# Design review: a minibinder for a limonene-1,2-epoxide hydrolase domain

The target is a limonene-1,2-epoxide hydrolase domain-containing protein from Pseudomonadota, and the sequence used may cover just one domain of it.

Target sequence: MTRAPFDIIREFLDAWSTGPEPLEKAIRDLFRADTEWINMGLSKTVGPDQALAMGAKFEAAMGYAKITVETLHIAANGNVVLTERMDRLIAADGREIGAFALAGIFELDHDGKLIRWRDYTDPSAVAAIRGH

Starting binder, 66 residues: SKQEARNQETANDLFVLILPAIATGDKKLAREVLKESEKQAKKNPKKEAGPFFANTAYISRLVLAQ

Predicted complex (target, then binder):
Amino acid sequence: MTRAPFDIIREFLDAWSTGPEPLEKAIRDLFRADTEWINMGLSKTVGPDQALAMGAKFEAAMGYAKITVETLHIAANGNVVLTERMDRLIAADGREIGAFALAGIFELDHDGKLIRWRDYTDPSAVAAIRGH
Amino acid sequence: SKQEARNQETANDLFVLILPAIATGDKKLAREVLKESEKQAKKNPKKEAGPFFANTAYISRLVLAQ
């Protein structure tokens, strides 16, 4: 018993802030071929390839260099990890392009792999990003 | 089901299409995405891809209102 679900997800989220290549590795290390990643009411992907392709399209459209993840609250109940986060799109010059307040639920299997990840956010915040 | 998977893929594609419209203020693209998203919302069962179509339509309307 080397890694609790809390630690798995906290480390996963921290990897996002380090840049696109560490993020890709973190996704491929955590995701199964059938992992569902759902941005509730915005998008749903299955497996790491679809998730990475979706992320690449989002990056190209918005022009950010990295996403930073600020974990405000995190709690685990068995293999389910609940988070409150502030995710930020950061330009190459360090300017914040946009920010999303969101809640996320991570469901892990017995091997510490991700079964499902659901994020909840306000769609109107998404529509407002370009104004910055 | 295969139809549900195709519906979700279409919903993802429409959401991806609205992203450049958000970034550049492209109202022509936002209007096209809105039209297709509303069409798909009417055609599809509400419990799977329906909310995704409805939300992309909502986002498109916000872009058009700017």

The site spans three parts of the target: a stretch of mostly strand from Ile38 to Thr45, a largely hydrophobic helical face from Met54 to Met62, and a patch from Pro123 to Arg130. Helix 1 of the binder reaches all three, while helix 3 meets the strand region and the Pro123 patch. All structures and binding outcomes here are computed, and none comes from an experiment.

## 1. Ala5Glu

Ala5Glu, in binder helix 1, leaves the prediction essentially unchanged, so the starting design remains the current lead. Neither side chain has a steady partner on the target. Elsewhere, binder Asn12 replaces Phe15 against target Met54, and binder Phe52 and Asn55 lose their packing against target Ile38 and Gly41, respectively, with no net effect.

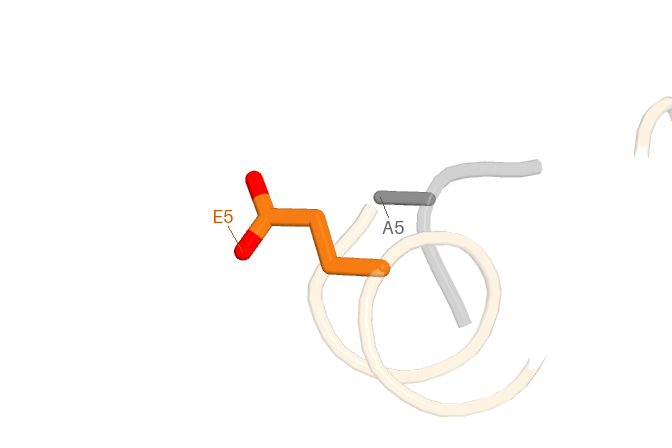
Ala5Glu, with the old side chain gray and the new one orange; target residues, blue in these close-ups, are too distant to appear here. The close-ups each come from a single predicted structure, whose polar contacts are dashed; a bond that most other predictions lack is treated as absent in the text.

## 2. Ala49Ser

The helix 3 mutant Ala49Ser comes out about level with the current lead and is not kept. Alanine has no lasting target contact here. The mutant's binding pose is uncertain, so what the serine does is unknown.

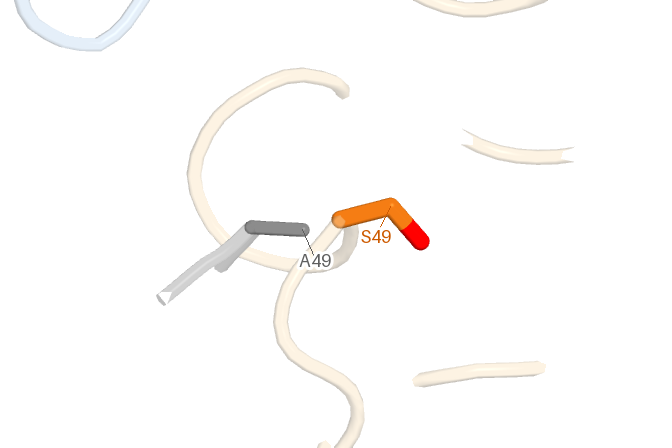
Ala49Ser, with no target residue near enough to draw.

## 3. Asn55Leu

Asn55Leu, also in helix 3, is disfavored by the calculation. The asparagine rests against target Gly41 and hydrogen-bonds to its backbone. Leucine is similar in size, but its side chain cannot form that bond. This is a plausible cause, although the mutant cannot be reliably placed on the target.

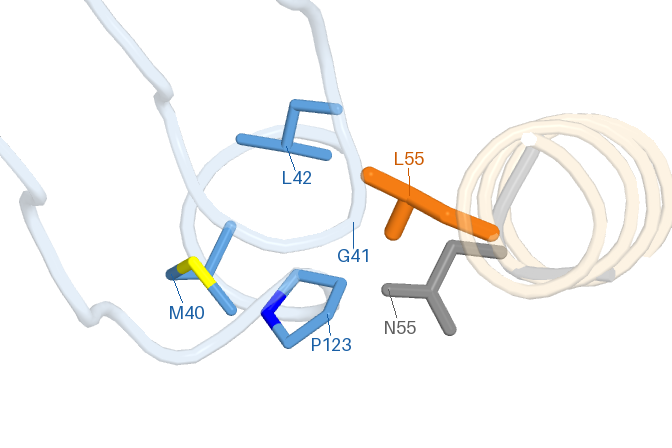
Asn55Leu laid onto the earlier design's pose, beside target Met40, Gly41, Leu42 and Pro123.

## 4. Gly25Tyr

Gly25Tyr, in the loop after helix 1, brings a predicted loss. The glycine only grazes target Arg130, and the mutant has no dependable pose. The loop may need glycine's backbone freedom, or may lack room for a ring.

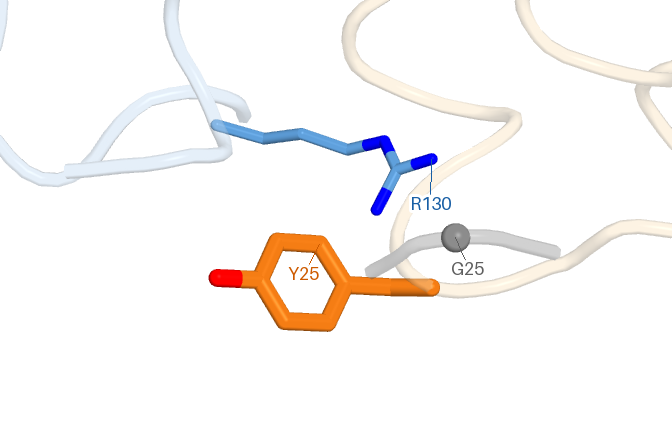
Gly25Tyr near target Arg130.

## 5. Ala23Arg

Ala23Arg, at the end of helix 1, comes out ahead in the prediction and becomes the current lead. Alanine scarcely reaches target Met62 and Arg130, whereas arginine settles against Met62. Fuller contact with the methionine may account for the gain.

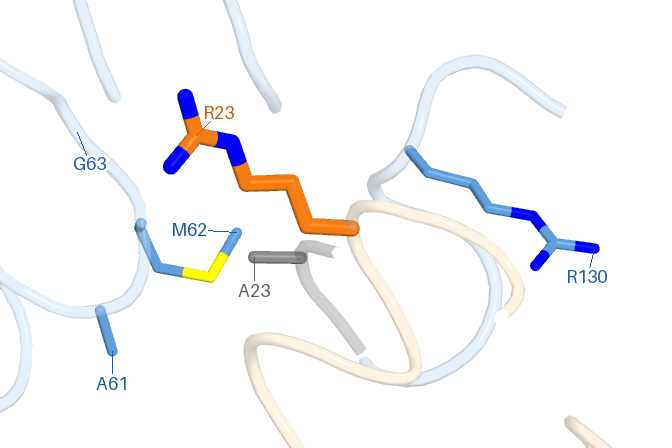
Ala23Arg with target Ala61, Met62, Gly63 and Arg130.

## 6. Asn55Leu with Arg23

Made on the lead carrying Arg23, Asn55Leu gives a large predicted loss. Here the asparagine touches target Pro123 as well as Gly41, and again bonds to the Gly41 backbone. The leucine mutant's pose is once more unresolved, but losses on both backgrounds suggest that this backbone needs a polar partner.

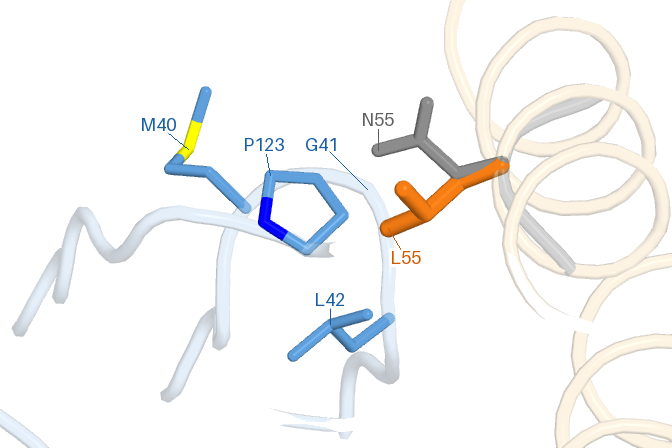
Asn55Leu superimposed on the earlier design's pose, with target Met40, Gly41, Leu42 and Pro123.

## 7. Asn44Ala

The calculation is indifferent to Asn44Ala, and the current lead stands. This binder loop position makes no steady target contact with either residue, so removing the amide appears to cost the interface nothing.

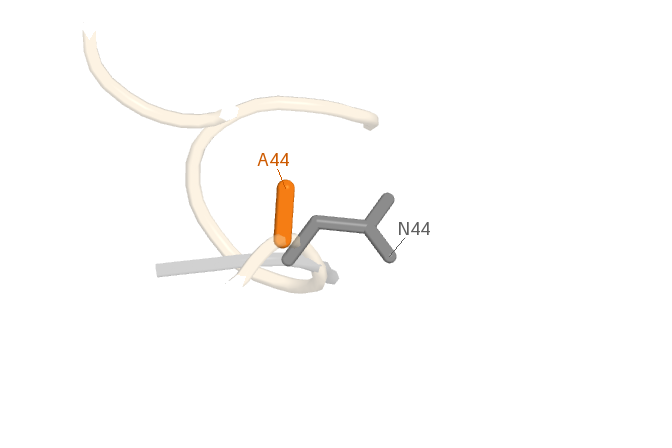
Asn44Ala, with no target residue within drawing distance.

## 8. Thr10Lys

By the model, the helix 1 mutant Thr10Lys is about as likely to bind as the current lead, and it is not retained. Neither the threonine nor the longer, positively charged lysine engages the target consistently.

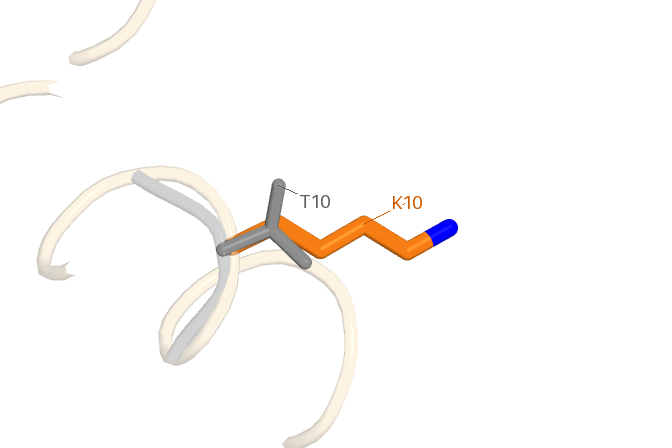
Thr10Lys, with no target residue close enough to show.

## 9. Gln66Trp

Gln66Trp, at the binder's C-terminus, comes out behind in the prediction. Glutamine lies against target Arg130 and hydrogen-bonds to it. Tryptophan still touches Arg130 and also reaches target Ala127, but the bond is gone. The added nonpolar contact apparently does not make up for it.

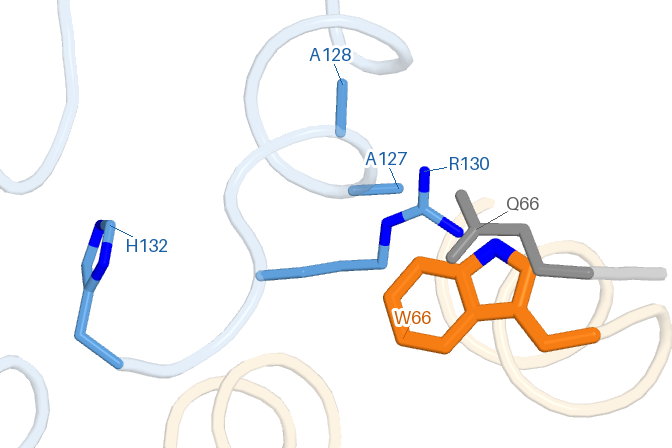
Gln66Trp with target Ala127, Ala128, Arg130 and His132.

## 10. Phe52Trp

With Phe52Trp in helix 3, the design is less likely to bind, by the model. Phenylalanine covers target Ile38, Gly41, Leu42, Ser43 and Lys44. The larger indole may fit this surface poorly, though there is no trustworthy mutant pose to confirm it.

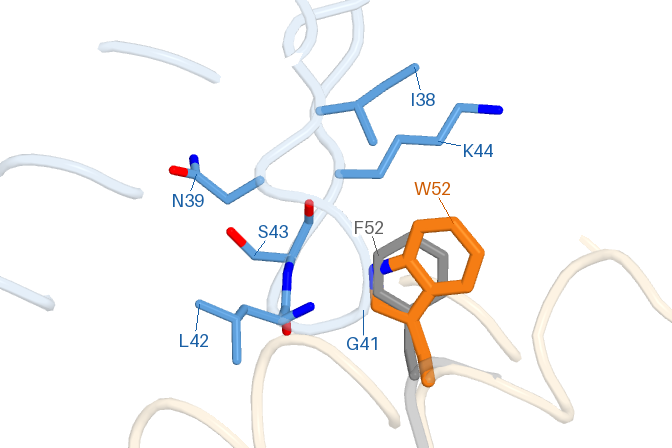
Phe52Trp with target Ile38, Asn39 and Gly41 through Lys44.

## 11. Val63Asp

Val63Asp, late in helix 3, yields neither a predicted gain nor a loss and is not carried forward. Valine has no steady target contact in this lead, while aspartate forms a salt bridge with target Arg130. The cost of desolvating the charges, or aspartate's low helix propensity, may offset the new interaction.

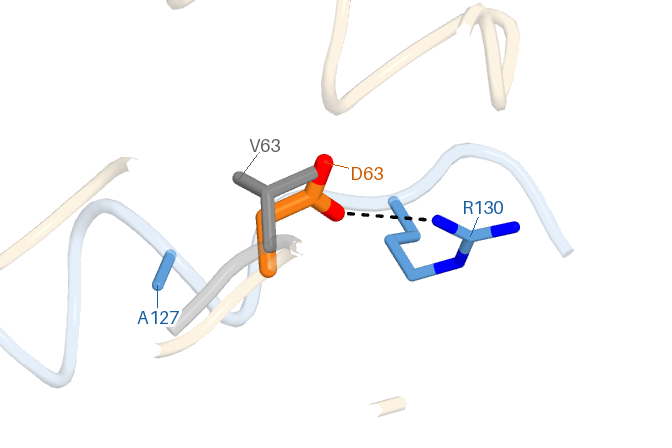
Val63Asp beside target Ala127 and Arg130.

## 12. Asn12Gln

The calculation disfavors Asn12Gln in helix 1. Asparagine sits against target Ser43 and hydrogen-bonds to the backbone of target Lys44. Glutamine carries the same amide one methylene farther out, which may spoil that geometry, but the mutant's placement is too uncertain to tell.

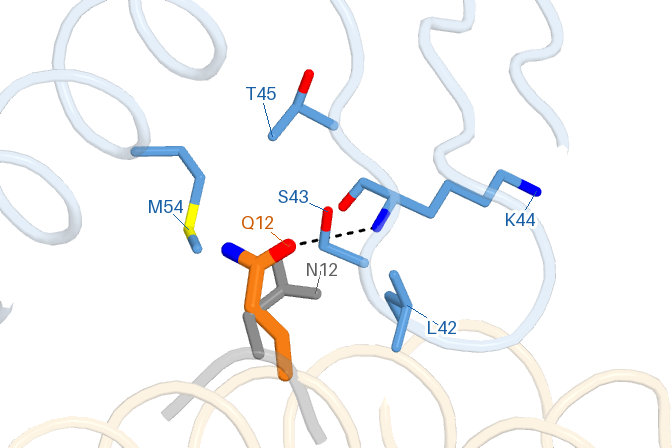
Asn12Gln with target Leu42 through Thr45 and Met54.

## 13. Arg23Ser

Arg23Ser roughly ties with the current lead in the prediction, so arginine stays. Serine also contacts target Met62, while binder Asn12 takes over from Phe15 at target Met54. Since a small, neutral residue does as well, the earlier gain over alanine probably does not depend on arginine's charge or length.

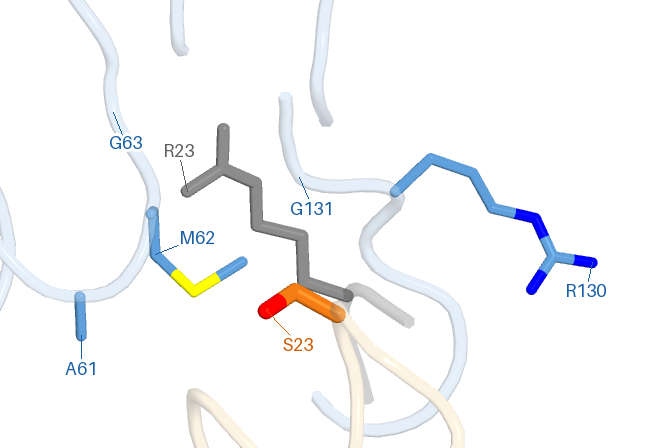
Arg23Ser with target Ala61, Met62, Gly63, Arg130 and Gly131.

## 14. Pro20Leu

Pro20Leu, within helix 1, produces a large predicted gain and becomes the current lead. Proline only brushes target Ala61, whereas leucine packs against it. Nearby, binder Val16 moves from target Met54 to Phe58, and binder Arg23 gains a hydrogen bond to the backbone of target Ala60. Binder Asn12 replaces Phe15 at target Met54, and binder Leu19 leaves target Ala61.

Proline lacks the backbone NH needed for regular helical hydrogen bonding. Replacing it may let the whole helix seat better, besides adding hydrophobic contact, but this mutant cannot separate the two effects.

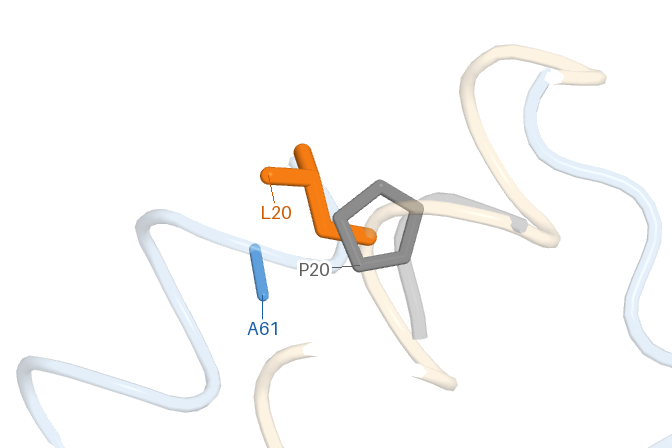
Pro20Leu beside target Ala61.

## 15. Val63Tyr

Val63Tyr falls behind the current lead in the prediction. Valine now rests on target Ala127, which tyrosine hardly touches. Binder Phe15 also loses target Phe58 and Val126, and binder Val16 slips from target Phe58 back to Met54. Aspartate is tolerated here on the previous lead, so the ring's bulk may be what unsettles the interface.

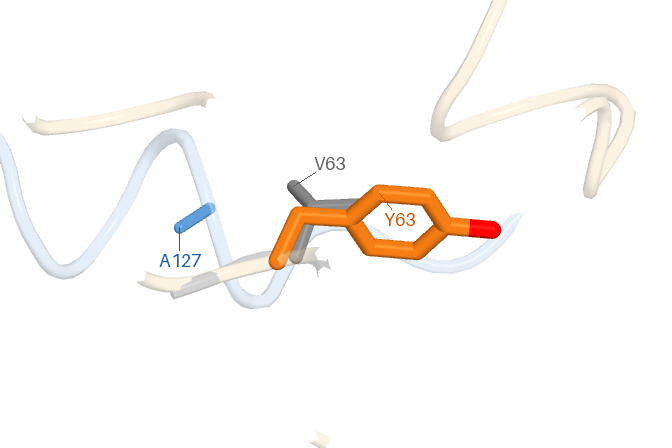
Val63Tyr beside target Ala127.

## 16. Leu62Trp

Leu62Trp, in helix 3, is strongly disfavored by the calculation. Leucine fits against target Ser124 and Ala127, and tryptophan keeps only Ala127. Binder Phe15 and Val16 both lose target Phe58, with Val16 returning to target Met54, and binder Ile22 loses target Val126. An oversized side chain here seems to shift helix 1 off its hydrophobic partners.

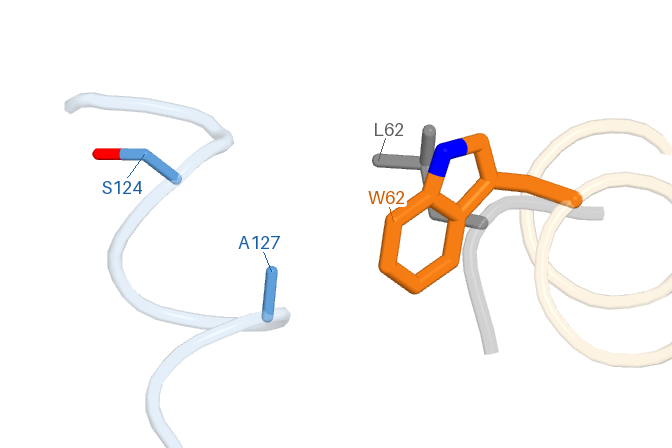
Leu62Trp with target Ser124 and Ala127.

## 17. Phe52Tyr

Phe52Tyr is favored by the calculation and becomes the current lead. Tyrosine keeps the contacts with target Gly41, Leu42, Ser43 and Lys44 but gives up Ile38. The contacts do not explain the gain, as no hydrogen bond from the new hydroxyl to the target is seen.

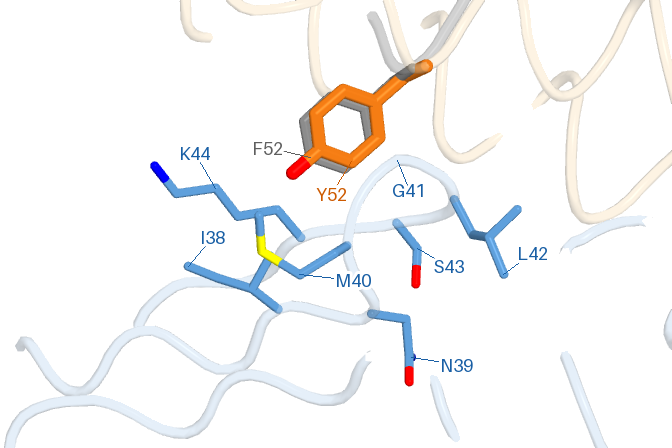
Phe52Tyr with target Ile38 through Lys44.

## What the target wants from a binder

The best design overall carries Pro20Leu, Ala23Arg and Phe52Tyr. It comes out far ahead of the start in the prediction, and its interface is modelled with confidence.

Final sequence: SKQEARNQETANDLFVLILLAIRTGDKKLAREVLKESEKQAKKNPKKEAGPYFANTAYISRLVLAQ

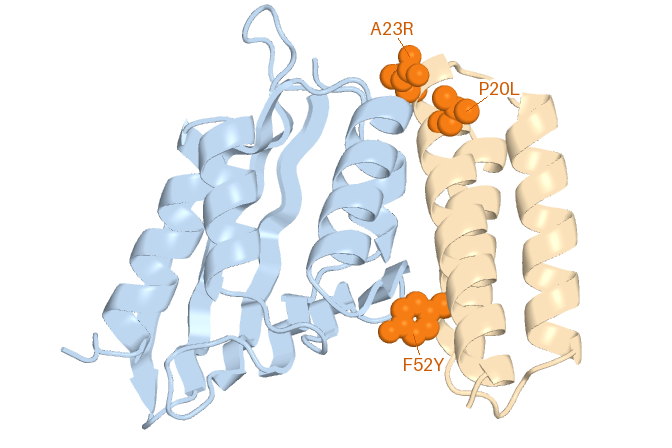
The final complex, with the target pale blue, the binder pale orange and the side chains changed by Pro20Leu, Ala23Arg and Phe52Tyr as orange spheres.

Along the target's strand region, the predictions favor short amides that hydrogen-bond to backbone: binder Asn12 to target Lys44, and binder Asn55 to target Gly41. Binder position 52 does best with a single aromatic ring, with tyrosine ahead of phenylalanine and tryptophan behind it.

On the target's Phe58, Ala61 and Met62 face, the predictions favor a hydrophobic helix with leucine in place of proline at binder position 20, supported by Phe15, Val16 and Leu19. Binder position 23 appears to benefit from touching target Met62, as both arginine and serine do, though serine is untested alongside Leu20. In the final model, binder Asp13 and Glu48 also form salt bridges with target Lys57 and Lys44, respectively, but no mutant tests their value.

Over target Pro123 to Ala127, binder Tyr58, Ile59, Leu62 and Val63 supply much of the packing, and the predictions favor keeping the side chains at 62 and 63 modest in size. They argue against bulky aromatics at binder positions 25, 62, 63 and 66, against lengthening Asn12, and against making Asn55 nonpolar. The mutations tried away from the interface, at binder positions 5, 10, 44 and 49, offer no predicted benefit.